# Substitutions in a minibinder against 6-O-methylguanine-DNA methyltransferase

The target is 6-O-methylguanine-DNA methyltransferase from Saccharomycetales.

Target sequence: MPSQESQAFYIAVYELCQTIPTGRVTTYGHIALLAGAPANSRQVGTALKTLTTNPNHEFNTSNVPWWRVISSQGKVSLRGKDEMRQQQEKLEQEGVEVTQNGLDKYNIKLSEFGWFEGDEE

Starting binder sequence: MKKTIEQQQEKLSRLRELVKNANPEALKNLLAYARALQRNLKRYAEEARKEGDKEAERILSKEFKSFLKGLEKEIERKIKEAAQ

Structure prediction before any mutation:
Amino acid sequence: MPSQESQAFYIAVYELCQTIPTGRVTTYGHIALLAGAPANSRQVGTALKTLTTNPNHEFNTSNVPWWRVISSQGKVSLRGKDEMRQQQEKLEQEGVEVTQNGLDKYNIKLSEFGWFEGDEE
Amino acid sequence: MKKTIEQQQEKLSRLRELVKNANPEALKNLLAYARALQRNLKRYAEEARKEGDKEAERILSKEFKSFLKGLEKEIERKIKEAAQ
């Protein structure tokens, strides 16, 4: 069973993810920074991967906009091709331009779509 | 806004209870959760302001924010004490 400690960080990631505006993206590192744990960008990715699809849970793949979080290099970097396609589709539905630069290489211009608010609070 | 305030109040109460008995590892994660709640309180307060709900805006932006800031300080103090 996940500990209360692990759950608290996961919940923090989900809550922060919910603050990303529609049509914008941010990075795993920025979410980690906002959580006060800037060295934990990998753990942000893990938290997002563990989201349940069950809509009866407080945080799930429908109400946490996991698709708005990408790598610092602007790459769509979820682990499976089905997940990458889902992320691309959701981002395009919000008007975010997703560029394919190779078979499994998708990029988003952070200069255009990046959201990095909240550093100075 | 009534449902949102009830949900945030429940989260603040739950956080307070978790902090009481938290070990040092849990305290670091609870601080992250507290910071995330602060950001959401700010977002909900802005929503209340846009809707003209001044009472909800006051509760979210002042009462709950102040309570949560106090919890953050308590968490930070406990982390410091655990390091001694």

All structures and changes in binding described here come from prediction rather than measurement.

## E25I, A32Y and R35H

Together, E25I, A32Y and R35H in the binder's second helix appear detrimental to predicted binding. In the starting design, which remains the parent sequence, Glu25 grazes target Glu5, while Ala32 and Arg35 lie against target Ala35 and Gly36. The variant cannot be placed reliably on the target. Tyrosine may be too bulky for the alanine's space, but its effect is not isolated.

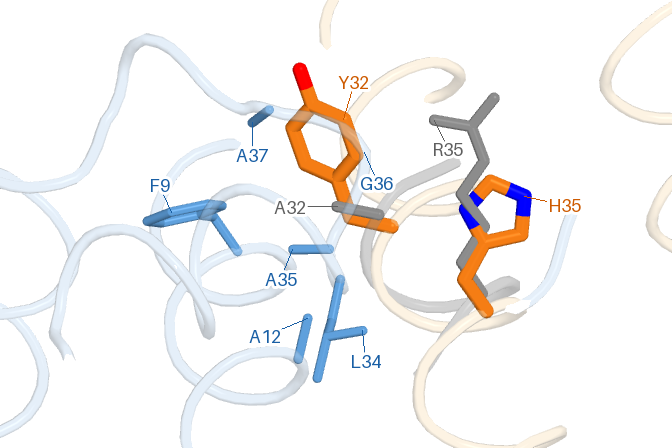
A32Y and R35H near target Leu34, Ala35 and Gly36, with old side chains gray, new ones orange and target residues blue. In every panel, a dashed line is a polar contact in that particular model; a bond that most other predictions lack is treated as absent in the text.

## Y33M

The predicted outcome of Y33M is a much more stable complex. Tyr33, in the second helix, contacts target Ile11, whereas methionine reaches both Ile11 and Ala8. Binder Leu30 also gains contact with Ala8, and Asn23 and Ala26 engage target Gln4. A flexible, nonpolar chain probably fits this helical surface better than a rigid ring, letting its neighbors settle. This variant becomes the parent sequence.

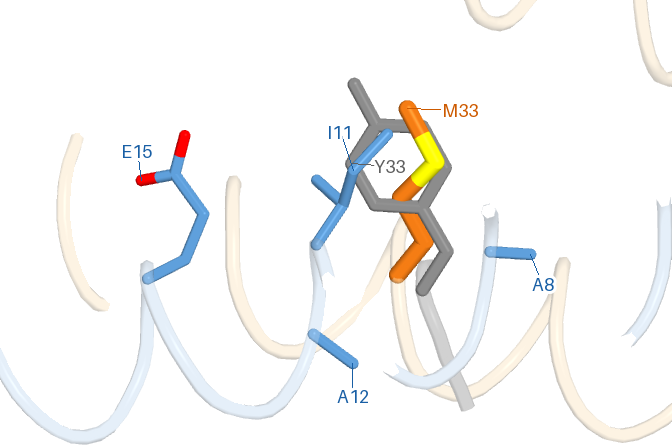
Y33M beside target Ala8, Ile11 and Ala12.

## L30M

Introducing L30M is expected to lower binding. Leu30, a helical turn from Met33, rests against target Ala8, but methionine contacts Gln4 instead. Giving up a nonpolar partner for a polar one may explain the loss, and leucine stays.

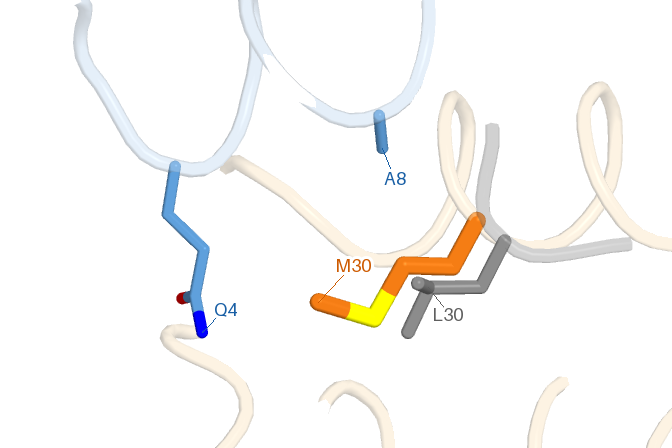
L30M with target Gln4 and Ala8.

## K11Y

K11Y appears strongly detrimental to predicted binding. Lys11, in the binder's first helix, forms a salt bridge with target Glu15. Tyrosine has no positive charge to offer this acidic site, which may be why the variant finds no dependable binding position. Lysine is retained.

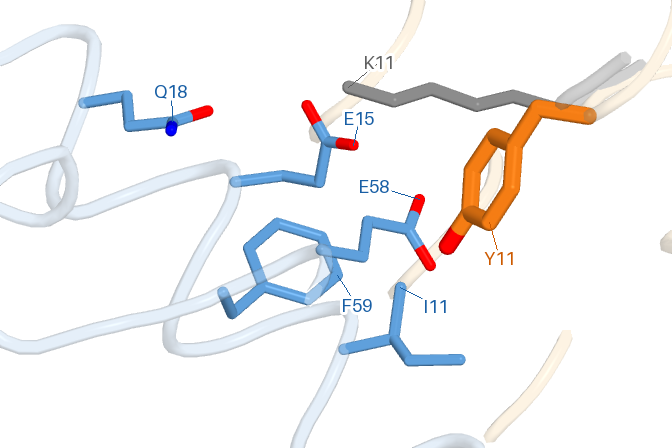
K11Y, overlaid on the parent's pose, near target Glu15, Gln18 and Glu58.

## N29H

The modelled outcome of N29H is a large stabilization of the complex. In the second helix, both side chains contact target Glu5, Ala8 and Phe9. Asparagine hydrogen bonds to the backbone of Glu5, whereas histidine bonds to that of target Ala35. The ring thus plausibly ties two target helices together.

Elsewhere, binder Arg14 gains contact with target Ile11 and a salt bridge to Glu15, while binder Asn40 loses its hydrogen bonds to Glu15. The parent sequence now carries Y33M and N29H.

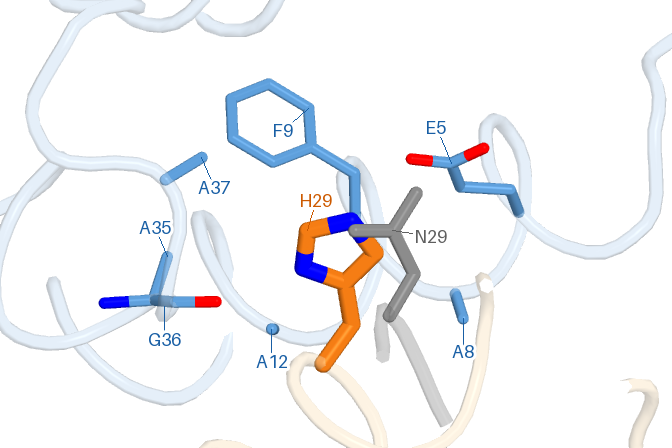
N29H among target Glu5, Ala8, Phe9 and Ala35.

## N23Q

Introducing N23Q is predicted to leave binding essentially intact. Asn23, in the loop before the second helix, hydrogen bonds to target Gln4 through both backbone and side chain. Glutamine keeps the backbone bond and the packing, suggesting that the side-chain bond is dispensable. The parent sequence is unchanged.

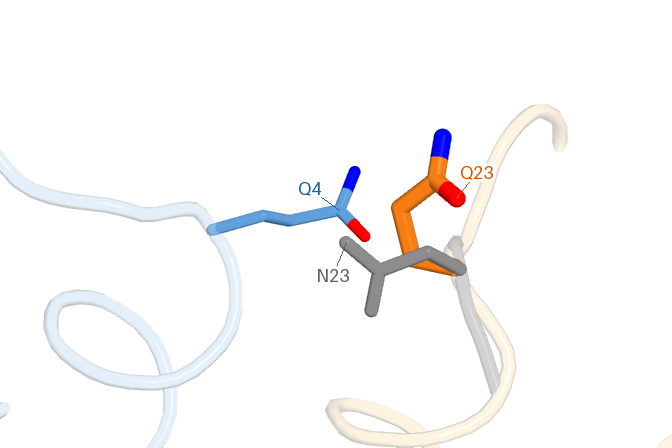
N23Q beside target Gln4.

## R14N, A36K and R43W

The combination of R14N, A36K and R43W appears highly detrimental to predicted binding. In the parent sequence, Arg14 forms salt bridges with target Glu15 and Glu58. On the second helix, Ala36 nestles against target Glu15 and Leu16, and Arg43 bonds to the backbone of target Gln18. The variant has no reliable docked structure and is discarded. Lost charge pairing, crowding or both could be responsible.

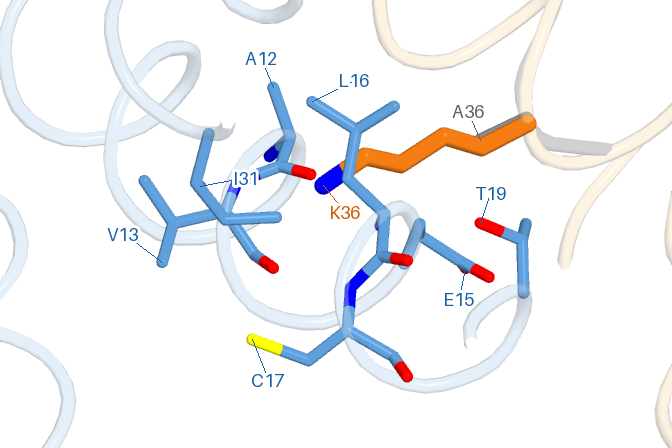
A36K, overlaid on the parent's pose, near target Ala12, Glu15 and Leu16.

## R14N, K28R and R43Q

The computed outcome of R14N, K28R and R43Q is a much less stable complex. Asn14 only brushes target Glu58, losing arginine's salt bridges and its contacts with Ile11 and Phe59. Gln43 loses the bond to target Gln18, while binder position 28 stays marginal with either side chain. Shortening and neutralizing the two arginines is the likely cost, though their shares cannot be separated. None of the substitutions is kept.

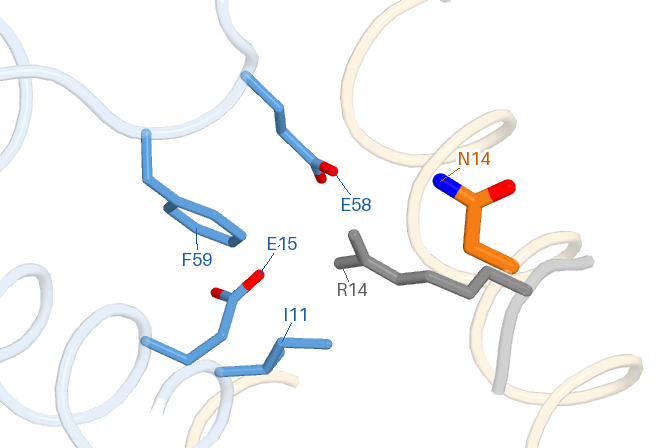
R14N with target Ile11, Glu15, Glu58 and Phe59.

## H29Q

Introducing H29Q is expected to lower binding sharply. Glutamine still touches target Glu5 and Phe9, but loses Ala8 and the hydrogen bond to Ala35. Binder Arg14 also releases target Ile11 and Glu15. A flexible amide evidently cannot reproduce the ring's geometry, so histidine stays.

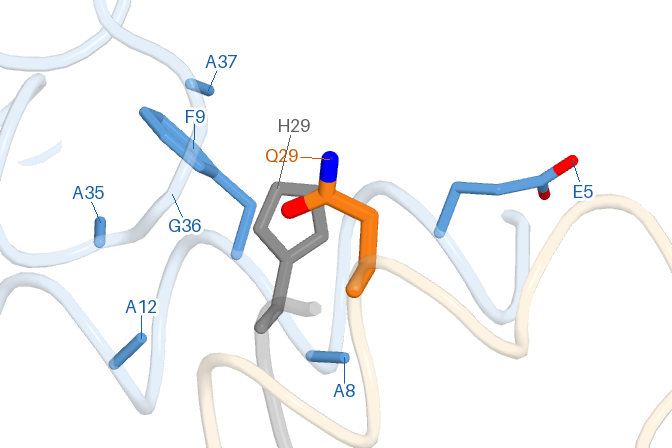
H29Q among target Glu5, Ala8, Phe9 and Ala35.

## L18Y, A32S and L37Y

Together, L18Y, A32S and L37Y appear very detrimental to predicted binding. Position 18, in the first helix, remains peripheral. In the second, Ser32 adds a hydrogen bond to the backbone of target Ala35, and Tyr37 contacts target Glu15 as leucine did. However, binder Arg14 loses target Ile11 and Glu15, and Lys11 loses target Gln18. The larger side chains may displace the first helix, offsetting the new bond. The variant is dropped.

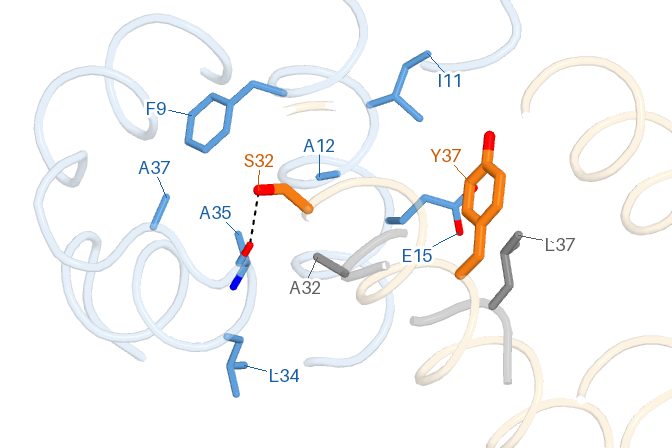
A32S and L37Y near target Glu15, Leu34 and Ala35.

## A36R

The predicted outcome of A36R is severe destabilization, with no dependable placement of the binder. Ala36 sits close against target Glu15 and Leu16. Although arginine could in principle pair with the glutamate, the site probably lacks room for a long side chain, consistent with the earlier variant containing A36K. Alanine stays.

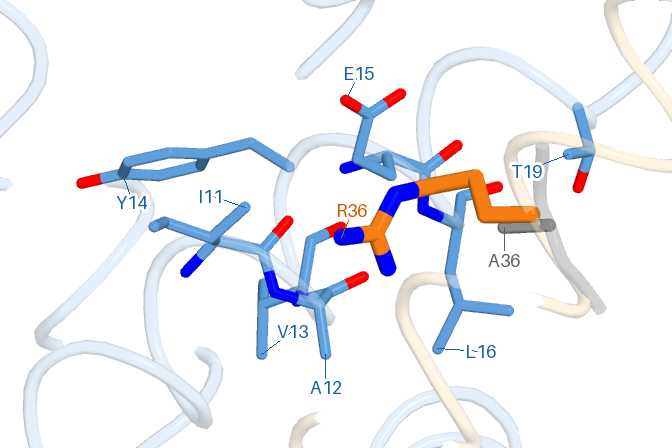
A36R, overlaid on the parent's pose, near target Ala12, Glu15 and Leu16.

## A26K

Introducing A26K is predicted to lower binding substantially. Ala26, early in the second helix, touches target Gln4. Lysine reaches Ala8 as well, but binder Asn21 and Asn23 lose their hydrogen bonds to Gln4. The longer chain seems to push this loop away from the target, and the substitution is not kept.

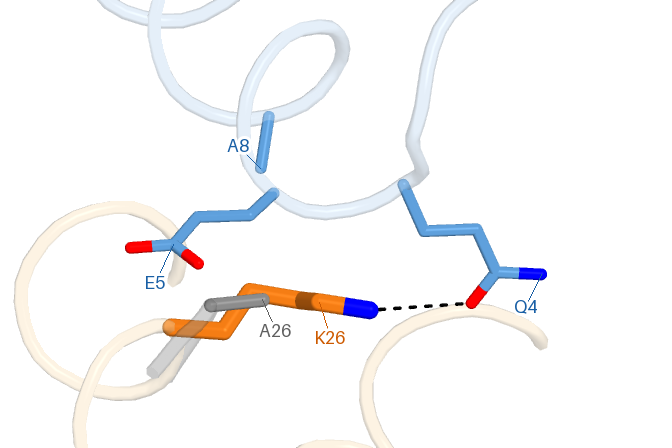
A26K with target Gln4, Glu5 and Ala8.

## R39E

R39E appears inconsequential for predicted binding. Arg39, farther along the second helix, contacts target Thr19 and Gly118, and glutamate keeps only Thr19. Tolerance of a reversed charge suggests that this position makes no important charge interaction. The parent sequence keeps arginine.

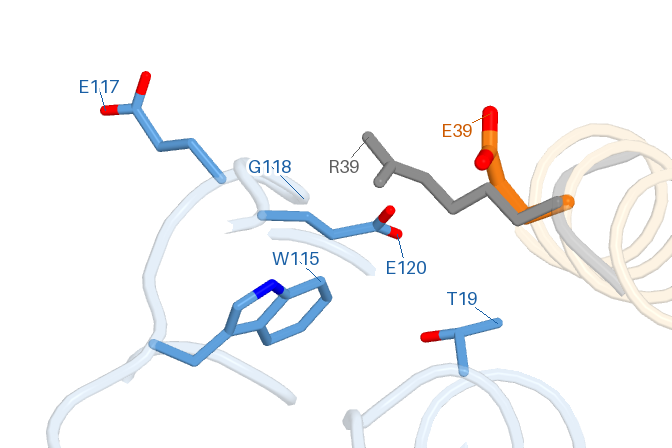
R39E near target Thr19, Trp115 and Gly118.

## R14T, E25Q and K28W

The modelled outcome of R14T, E25Q and K28W is a large loss of complex stability. Thr14 makes no lasting contact with the target. Gln25 lies against target Glu5 as glutamate did, and Trp28 merely skims target Ala35. Losing the Arg14 salt bridges is again a plausible cause, although it is not tested alone. The variant is set aside.

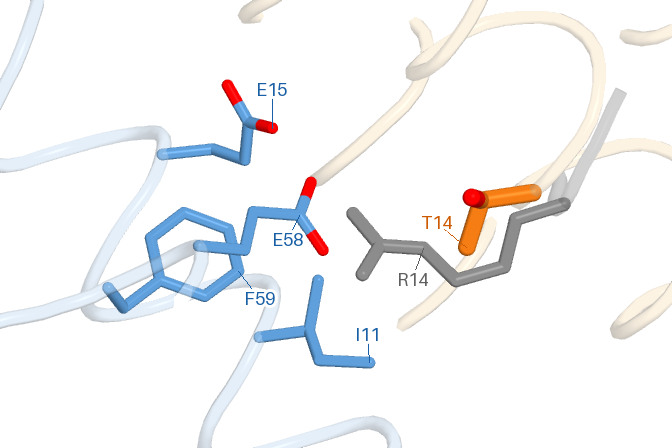
R14T with target Ile11, Glu15, Glu58 and Phe59.

## H29S

Introducing H29S is expected to lower binding greatly. Serine touches target Glu5 and Ala8 and bonds to the Glu5 backbone, but reaches neither Phe9 nor Ala35. Like asparagine and glutamine, it lacks histidine's bond to Ala35, which supports the importance of that link. Histidine is retained.

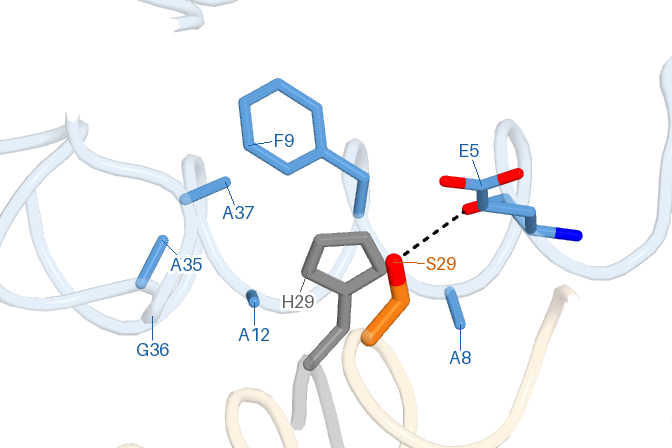
H29S among target Glu5, Ala8, Phe9 and Ala35.

## E25I, A32G and R39V

The combination of E25I, A32G and R39V appears beneficial to predicted binding. Ile25 keeps the contact with target Glu5 while removing a negative charge beside it, and binder Asn23 now hydrogen bonds to Glu5. Gly32 gives up target Ala35 and lightly touches Leu16 and Leu34. Val39 retains target Thr19.

Binder Lys11 gains a salt bridge to target Glu58, although Met33 loses target Ala8. Reduced repulsion and a closer fit may contribute, but no single substitution can be credited. All three join the parent sequence.

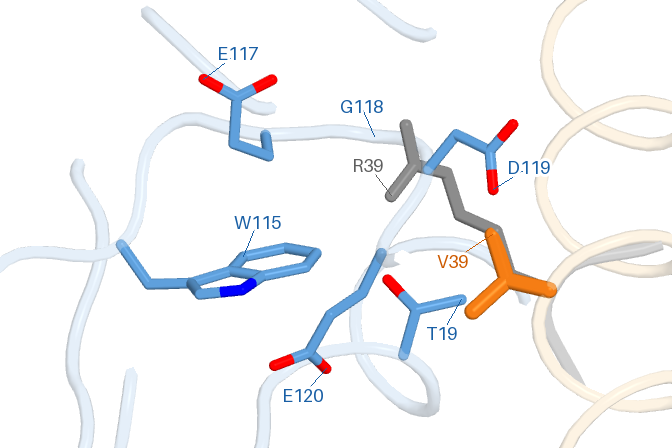
R39V near target Thr19, Trp115 and Gly118.

## R14K

The predicted outcome of R14K is a complex of about the same stability. In the current parent sequence, Arg14 touches target Ile11 and pairs with Glu58. Lysine loses Ile11 but preserves the salt bridge, suggesting that a long, positive side chain is sufficient. Arginine stays.

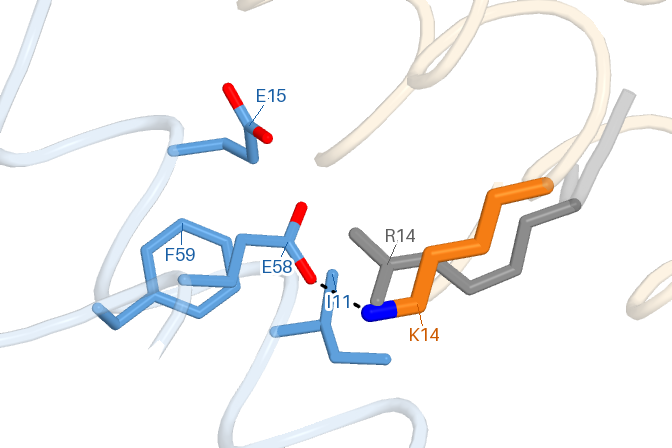
R14K with target Ile11, Glu15, Glu58 and Phe59.

## N23S, K28R and N40R

Introducing N23S, K28R and N40R is expected to leave binding largely intact. Ser23 keeps the backbone bond to target Gln4 and the bond to Glu5, and Arg28 remains peripheral. Where Asn40 only grazes the target from the second helix, arginine forms a salt bridge with Glu15 and a hydrogen bond to Gln18. The contacts do not explain why this brings no gain. The parent sequence is retained.

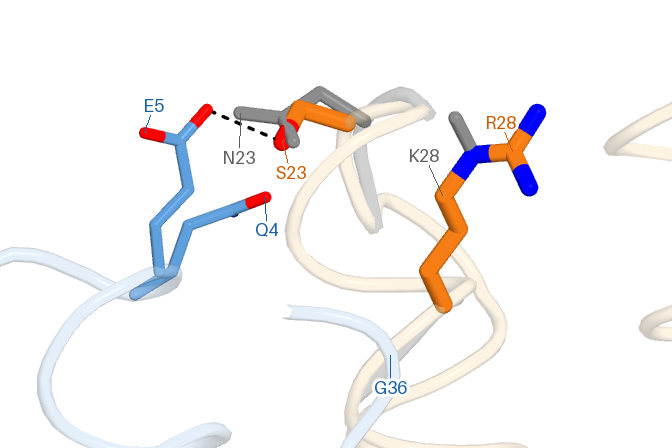
N23S and K28R near target Gln4, Glu5 and Gly36.

## R14K, K28R and N40R

Together, R14K, K28R and N40R appear inconsequential for predicted binding. Lys14 keeps the pairing with target Glu58, Arg28 stays at the margin, and Arg40 again engages target Glu15 and Gln18. Meanwhile, binder Ala26, Met33 and Arg43 lose contact with target Glu5, Ala12 and Thr19, respectively. Gains and losses may cancel, and the variant is not adopted.

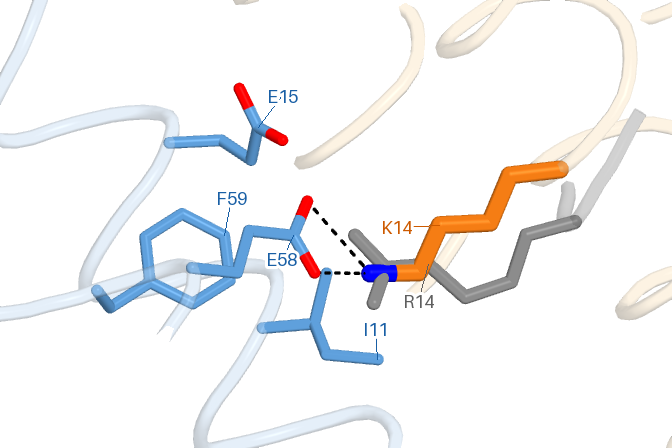
R14K beside target Ile11, Glu15, Glu58 and Phe59.

## The best design

The best design carries E25I, N29H, A32G, Y33M and R39V. It is predicted to bind far better than the starting design, with a confidently modelled interface.

Final binder sequence: MKKTIEQQQEKLSRLRELVKNANPIALKHLLGMARALQVNLKRYAEEARKEGDKEAERILSKEFKSFLKGLEKEIERKIKEAAQ

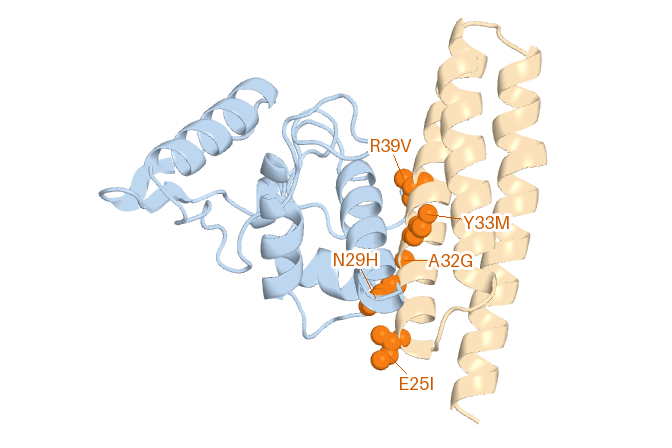
The final complex, with the target pale blue, the binder pale orange and side chains that differ from the start shown as orange spheres.

## What this target wants from a binder

The predictions favor a binder whose second helix fits closely along the target's first. Histidine at binder position 29 links target Glu5, Ala8 and Phe9 to the Ala35 backbone, and outperforms asparagine, glutamine and serine. Leucine at 30 covers target Ala8, and methionine at 33 lies against Ile11 and Ala12. Alanine suits binder positions 26 and 36, where long, basic replacements are strongly disfavored. At 26, it seems to leave room for the backbone of binder Asn21 and Asn23 to bond to target Gln4.

On the binder's first helix, the predictions favor lysine at 11 and arginine or lysine at 14, facing target Glu15 and Glu58. Every variant that removes either positive charge fares much worse, though position 14 loses its charge only alongside other substitutions.

Binder Ile25, Gly32 and Val39 are favored as a group. Positions 23 and 39 tolerate some variation, and variants with extra polar contacts from position 40 show no predicted advantage. The changes to avoid are those that crowd the closely fitting helix, break the His29 link or neutralize the basic pair.